Side-chain substitutions in a minibinder against a PadR protein

The target is a bacterial transcription regulator PadR N-terminal domain-containing protein, or one domain of it: MAEIPKEMLRAQTNVILLNVLKQGDNYVYGIIKQVKEASNGEMELNEATLYTIFKRLEKDGIISSYWGDESQGGRRKYYRLTEIGHENMRLAFESWSRVDEIIENLEANKKDESNK

The starting design is a 90-residue minibinder: SRRGRRLAREAFEPLLFIARKAPKVPRVRRAFTKAAILKVKYIARRFPPAVDKAEARATLRELIRIKDELKGPDDDDDDNDDNIDDIDNN

This is the structural model for those sequences.
């Protein structure tokens, strides 16, 4: 796999993180674990990168944070999409899902053409 | 093929829509636009017979233009994704 520029990883990370929060509130370690598992270990997000992105998204009003119940070692900071975040993201998520569906159709078409 | 070319072109339209219209917050739209650039490059590299290179290059130019238009004071991002030639016959 070719080297991916850091800025490209950061751009995809924003989309990935927002998609994770669309599915439910989460905390930094939970997000890192979920993304690693969903990518079969291939994507390991950097904690510092997440805090940087979340700080900016919170400033923009797209996400907010709150302290959850105490757990081992103290309280966890949870992040959630705000109502403004959900509304702003709705068309983007729908459009992104359509692109993914078309890519699946392109994969199927490629397979059919190679079988001829 | 004709079907493959239609599918590839149909994928570019929602990517352009994302960059132009949604999300409304510029920093977030810029992030999605950067991801859209990567997706166009992926489609062009993964499905070369289906992708009209001129259409892909034009789409990339527009996405890059929008990305640069959305740059804020805290976005000092110089990207390798501004290279549209990396989908050509290399």
């Amino acid at each position: 796999m070719a080297e991916i520029p850091k800025e490209m990883l950061r751009a995809q990370t924003n989309v990935i993180l927002l998609n994770v929060l669309k599915q439910g509130d989460n905390y930094v370690y939970g997000i890192i674990k979920q993304v690693k598992e969903a990518s079969n270990g291939e994507m390991e997000l950097n904690e510092a990168t997440l805090y940087t992105i979340f700080k900016r998204l919170e400033k923009d009003g797209i996400i907010s944070s709150y302290w959850g119940d105490e757990s081992q070692g103290g309280r966890r900071k949870y992040y959630r999409l705000t109502e403004i975040g959900h509304e702003n993201m709705r068309l983007a998520f729908e459009s992104w899902s359509r692109v993914d569906e078309i890519i699946e159709n392109l994969e199927a078409n490629k397979k059919d053409e190679s079988n001829k | 093929s004709r079907r493959g070319r239609r599918l590839a072109r149909e994928a570019f339209e929602p990517l352009l829509f994302i960059a132009r219209k949604a999300p409304k917050v510029p920093r977030v739209r810029r992030a999605f636009t950067k991801a859209a650039i990567l997706k166009v490059k992926y489609i062009a590299r993964r499905f070369p017979p289906a992708v009209d290179k001129a259409e892909a290059r034009a789409t990339l130019r527009e996405l890059i233009r929008i990305k640069d238009e959305l740059k804020g004071p805290d976005d000092d991002d110089d990207d390798n994704d501004d290279n549209i030639d990396d989908i050509d016959n290399n």

The site is mostly helical. The binder's first helix lies along target Ser95, Trp96, Val99, Ile102 and Leu106, and the following loop passes target Asn88 and Met89. Its second helix runs from target Asp60, past Val15 and Trp96, to Ile103 and Glu107.

All structures and binding effects here are computed, not measured, and reflect how a structure prediction model judges the interface. Each mutant is built from and compared with the incumbent, the best design so far. Residues belong to the binder unless assigned to the target.

Mutant 1. When Glu10Lys, Lys24Ile and Lys34Ser are introduced, the predicted complex is about as tight as before. In the loop, Ile24 trades a backbone hydrogen bond to target Asn88 for packing against target Asn88 and Leu91. The short Ser34 loses target Ala11, while position 10 still only grazes target Ile102. Gains and losses may cancel, and the starting design remains the incumbent.

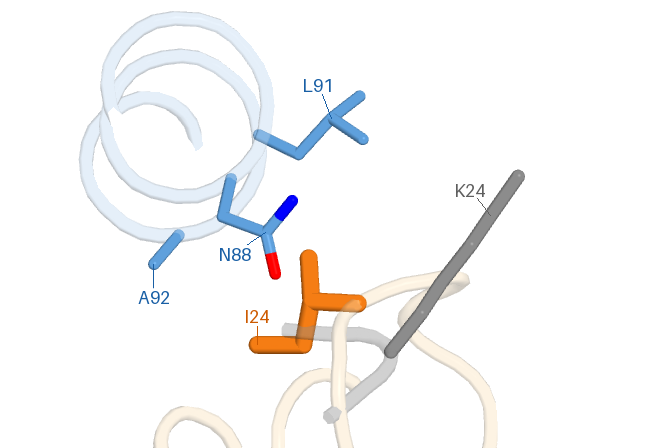
Lys24Ile is shown near target Asn88, Leu91 and Ala92, with the old side chain gray, the new one orange and target residues blue. Dashes in these pictures mark polar contacts in a single prediction; the text goes by what most predictions agree on, which may be fewer bonds.

Mutant 2. Once Val25Asn and Val28Trp are made, the predicted interaction is strengthened. Val28, early in the second helix, touches target Ile62 and Met89. The larger Trp28 reaches target Asn14, Arg56, Leu57 and Met89 and hydrogen-bonds to target Asp60. This may outweigh the loss of steady contacts at position 25, although neither substitution is tested alone. Both are carried forward.

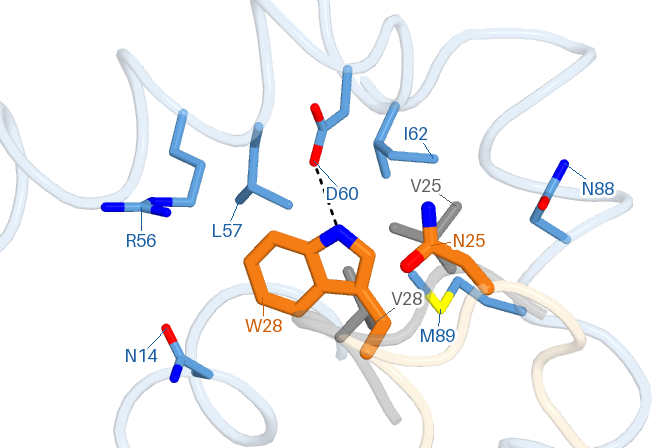
Val28Trp and Val25Asn are shown with target Asn14, Arg56, Asp60, Ile62 and Met89.

Mutant 3. Leu15Lys and Leu38Ala leave the binder's predicted hold far looser. In the incumbent, Leu15 rests on target Trp96 and Val99, and Leu38 on target Met8. The mutant cannot be placed reliably, so its contacts are unknown. Burying a charge and shortening a nonpolar side chain are both plausible costs, and neither change is kept.

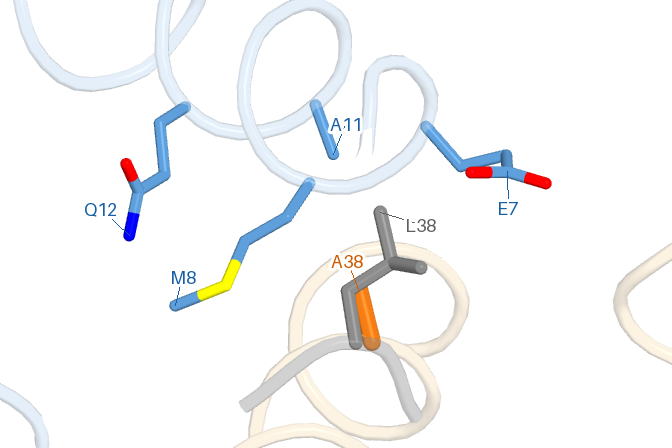
Leu38Ala is shown near target Glu7, Met8, Ala11 and Gln12.

Mutant 4. The verdict on Ala11Asp and Ile18Val is greatly reduced predicted binding. Both lie in the first helix. Ala11 sits against target Ile102, a hydrophobic neighbor that the charged Asp11 hardly meets. The smaller Val18 touches target Ala92 instead of Ser95 and Trp96, and Leu7 loses target Asn105 and Leu106. The helix seems less well seated, and the incumbent stays.

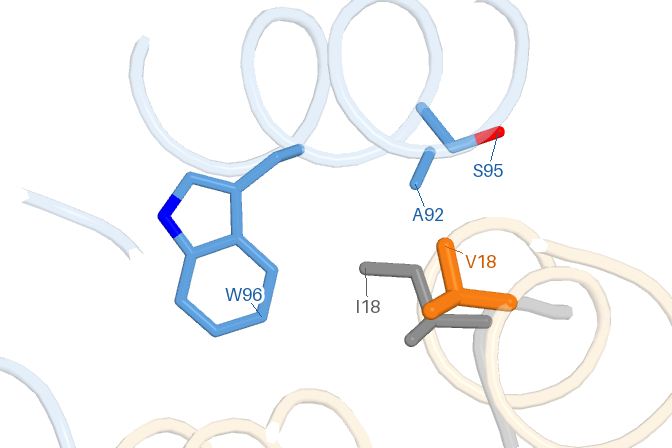
Ile18Val is shown beside target Ala92, Ser95 and Trp96.

Mutant 5. The Pro14Glu and Phe32Tyr variant shows improved predicted binding. Pro14 simply rests against target Ser95 and Val99, whereas Glu14 adds a hydrogen bond to that serine and a salt bridge to target Arg98. Removing proline may also steady the first helix. Tyr32 keeps target Val15 and Ala92 but exchanges target Leu18 and Met89 for the aromatic Trp96. The two contributions cannot be separated, and both substitutions join the incumbent.

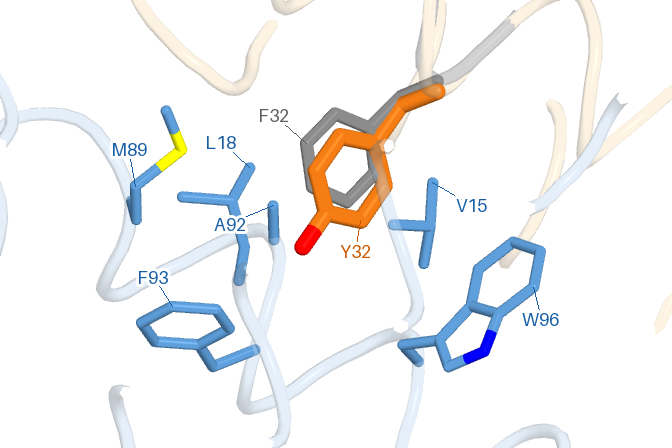
Phe32Tyr is shown among target Val15, Leu18, Met89, Ala92 and Trp96.

Mutant 6. When Ile18His, Lys24Thr and Phe47Lys are introduced, the modelled complex is much weaker. The binder shifts, His18 loses target Trp96, and Thr24 lacks the lysine's salt bridge to target Glu87 and backbone pairing with target Asn88. Phe47 covers target Ile103, Leu106, Glu107 and Lys110, but Lys47 makes only a backbone hydrogen bond to the last. Lost hydrophobic packing probably contributes, and the set is dropped.

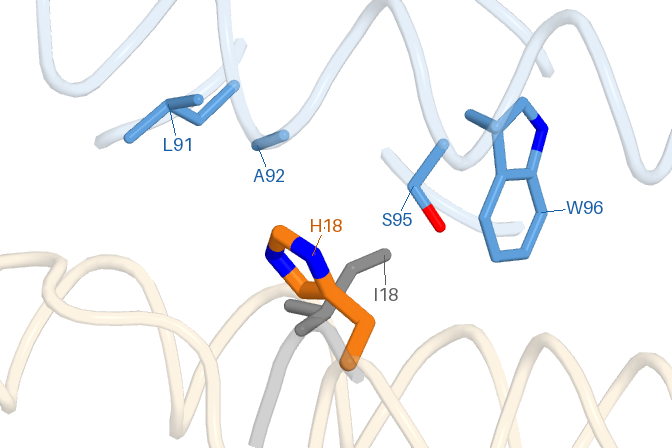
Ile18His is shown with target Leu91, Ala92, Ser95 and Trp96.

Mutant 7. Once Leu15Lys, Tyr32Lys and Leu38Met are made, the predicted interaction is severely undermined. No dependable binding arrangement emerges. Lysines replace two residues that meet target Trp96, plausibly forcing charge onto a nonpolar surface. Whether Met38 could replace leucine against target Met8 and Ala11 is unknown. The incumbent stands.

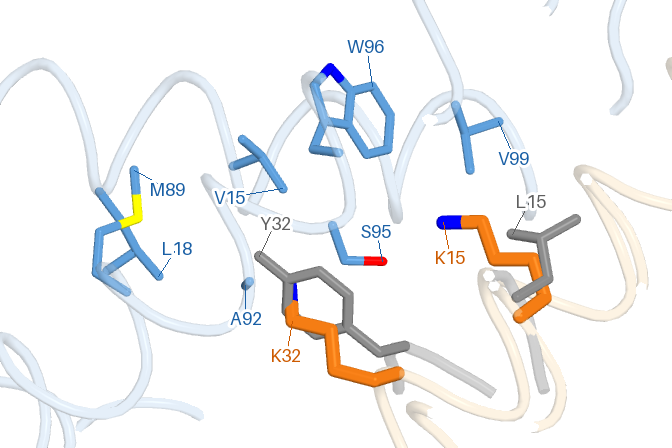
Tyr32Lys and Leu15Lys are shown near target Val15, Ala92, Trp96 and Val99.

Mutant 8. Leu7Val and Pro23Phe leave the expected hold on the target much looser. The shorter Val7 keeps target Ile102 but loses target Asn105 and Leu106. Phe23 touches target Met89 and Ala92 just as proline does, yet neighboring Lys24 loses its salt bridge and backbone pairing, so proline may help shape the loop. Neither substitution is kept.

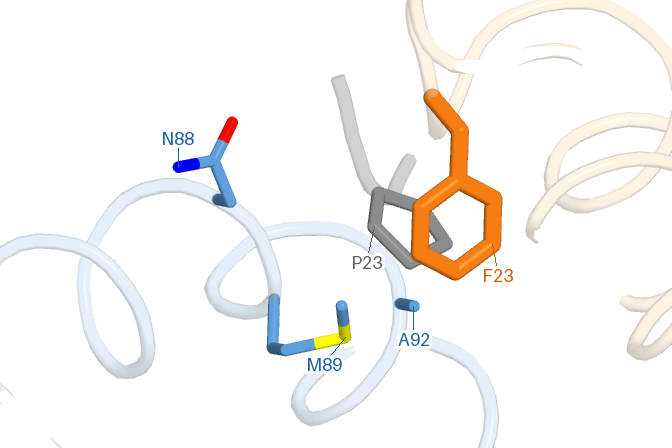
Pro23Phe is shown beside target Asn88, Met89 and Ala92.

Mutant 9. The computed verdict on Glu10Lys and Tyr32Phe is reduced binding. Lys10 now leans on target Ile102. Phe32 gains target Leu18, Met89 and Phe93 but gives up target Trp96, and Lys24 again loses both polar links. Because Glu10Lys also appears in the neutral mutant 1, suspicion falls on removing the tyrosine hydroxyl, though this is not proof. The incumbent is retained.

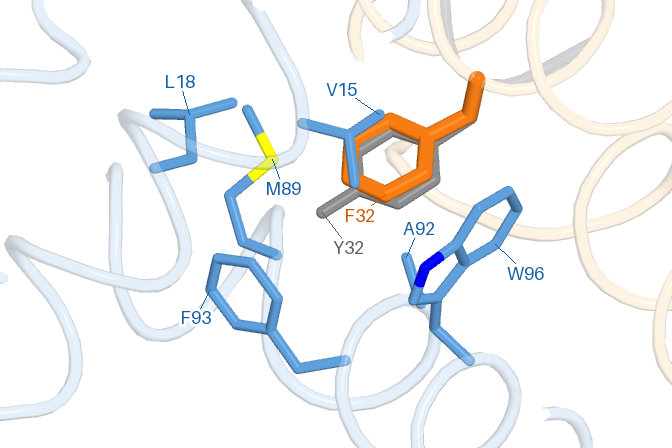
Tyr32Phe is shown among target Leu18, Met89, Phe93 and Trp96.

Mutant 10. The Leu7Lys and Lys39Arg variant shows essentially unchanged predicted binding. Arg39 preserves the lysine's packing on target Trp96 and Ile103 and its salt bridge to target Asp100, adding a hydrogen bond to target Gln12. Lys7 only brushes the leucine's former partners. These effects may offset each other, and neither change is adopted.

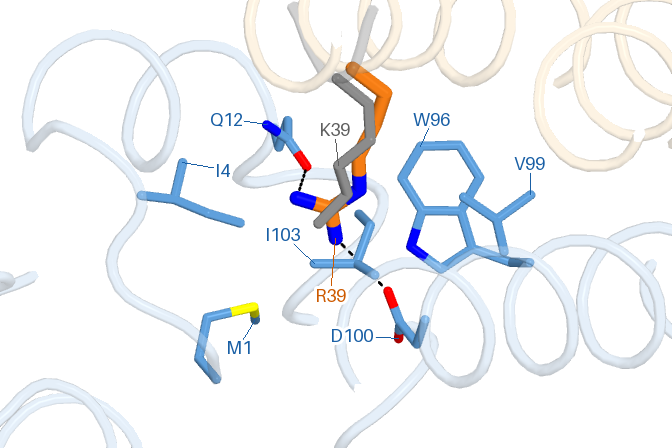
Lys39Arg is shown with target Gln12, Trp96, Asp100 and Ile103.

Mutant 11. When Tyr32Leu, Lys39Ile and Tyr42Arg are introduced, the complex is predicted to be far weaker. Leu32 loses target Ala92, and Ile39 abandons target Trp96, Asp100 and Ile103. The binder shifts, with Ile39 and the formerly peripheral position 42 now meeting target Glu7. The salt bridge Arg42 makes there apparently cannot repay the losses, and the incumbent stays.

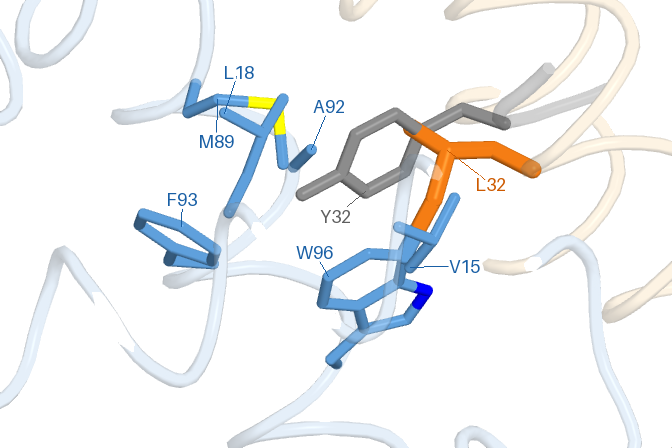
Tyr32Leu is shown near target Val15, Ala92 and Trp96.

Mutant 12. Once Leu15Ile and Arg46Lys are made, the modelled interaction is roughly preserved. Ile15 loses target Trp96 but still meets target Val99. Lys46 keeps the salt bridge to target Glu107 and the backbone hydrogen bond to target Lys110. Conserving each side chain's chemical character probably explains the tolerance. The incumbent is unchanged.

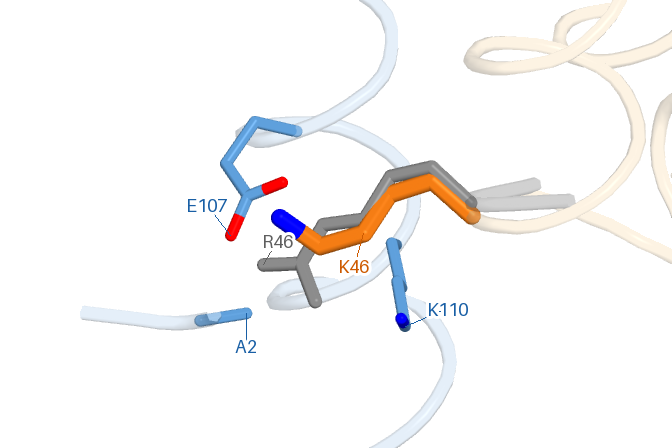
Arg46Lys is shown beside target Glu107 and Lys110.

Mutant 13. Glu14Tyr and Ala36Trp leave the predicted hold far looser. Tyr14 still lies against target Ser95, Arg98 and Val99, but without the glutamate's hydrogen bond or salt bridge. Trp36 reaches target Trp96, which alanine scarcely touches, while Leu15 and Ile18 lose that residue. Missing polar bonds, crowding or both could be responsible, and the pair is discarded.

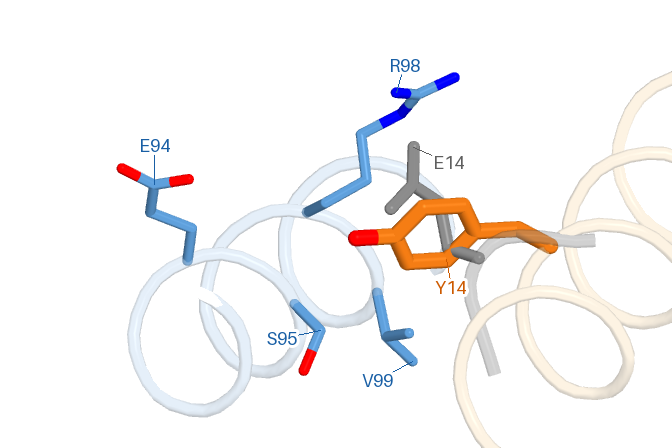
Glu14Tyr is shown with target Ser95, Arg98 and Val99.

Mutant 14. The verdict on Gly4Ile and Arg46Asn is little change in predicted binding. Ile4 packs against target Leu106, Asn109 and Glu113, where glycine offers almost nothing. The neutral Asn46 keeps the backbone hydrogen bond to target Lys110 but loses the salt bridge to target Glu107. The changes may balance, or these edge positions may matter little. Neither is carried forward.

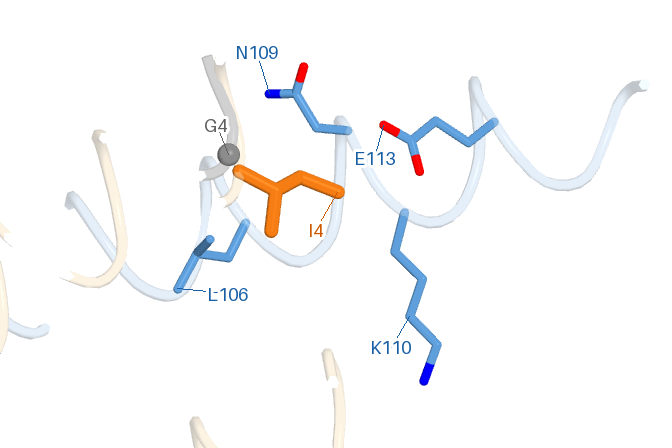
Gly4Ile is shown near target Leu106, Asn109 and Glu113.

Mutant 15. The Arg3Glu, Trp28Val and Ala31Asn variant shows improved predicted binding. Asn31 keeps target Asn14 and adds target Ala11, while Glu3 remains marginal and Val28 retains only target Met89. Along the second helix, Tyr32 gains target Met89, Lys34 target Met8, and Leu38 target Ile4. The helix may settle better in this combination, but the contacts do not single out a cause. All three enter the incumbent.

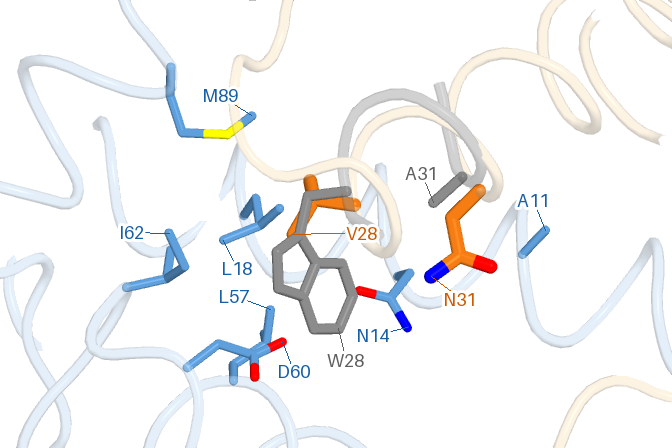
Trp28Val and Ala31Asn are shown with target Ala11, Asn14, Asp60 and Met89.

Mutant 16. When Tyr32Ile, Ala35Phe and Asp81Phe are introduced, the computed complex is much weaker. Ile32 loses target Val15 and Ala92. Phe35 meets target Val15 and Trp96 as alanine does, but its bulk may wedge the partners apart, since Leu15 and Ile18 both lose target Trp96. In the tail, Phe81 keeps target Met8 and adds target Glu7. None of the three is kept.

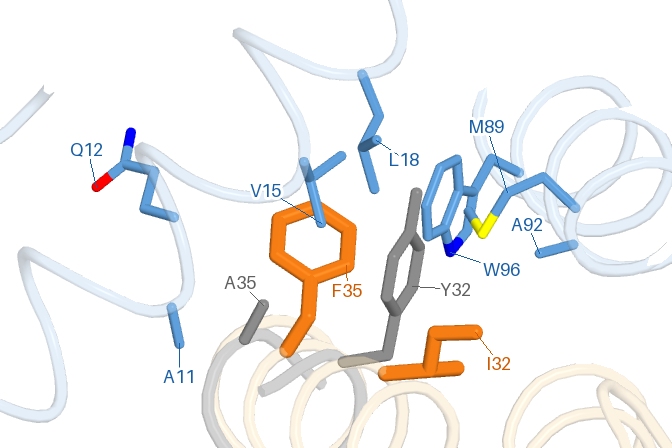
Tyr32Ile and Ala35Phe are shown among target Val15, Met89, Ala92 and Trp96.

The best design overall is mutant 15, which is predicted to bind far better than the start and has a confidently modelled interface. It carries Arg3Glu, Pro14Glu, Val25Asn, Ala31Asn and Phe32Tyr, with position 28 back at valine.

Its sequence is: SREGRRLAREAFEELLFIARKAPKNPRVRRNYTKAAILKVKYIARRFPPAVDKAEARATLRELIRIKDELKGPDDDDDDNDDNIDDIDNN

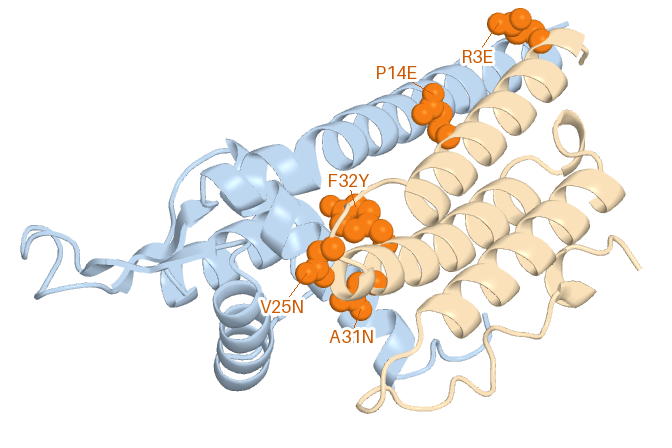
The whole final complex is shown with the target pale blue, the binder pale orange and side chains that differ from the start as orange spheres.

The predictions favor a closely fitted hydrophobic core around target Trp96, though every positional preference is inferred from combined substitutions. That core uses leucine or isoleucine at binder position 15, isoleucine at 18, tyrosine at 32 and a small alanine at 35. Leu7, Ala11 and Phe47 extend it over target Ile102, Ile103 and Leu106. Around it, the favored designs match charges, with Glu14 facing target Arg98 and lysine or arginine at 39 facing target Asp100. They also keep Pro23 and Lys24 in the loop by target Asn88, and the best pairs Val28 with Asn31. Position 46 appears more forgiving.

The predictions disfavor combinations that put charge at 11, 15, 32 or 47, replace the ring at 32 with an aliphatic side chain, add bulk at 35 or 36, or remove the salt bridge at 14 or 39. A larger side chain with new contacts offers little predicted benefit when its neighbors lose their hold on the core.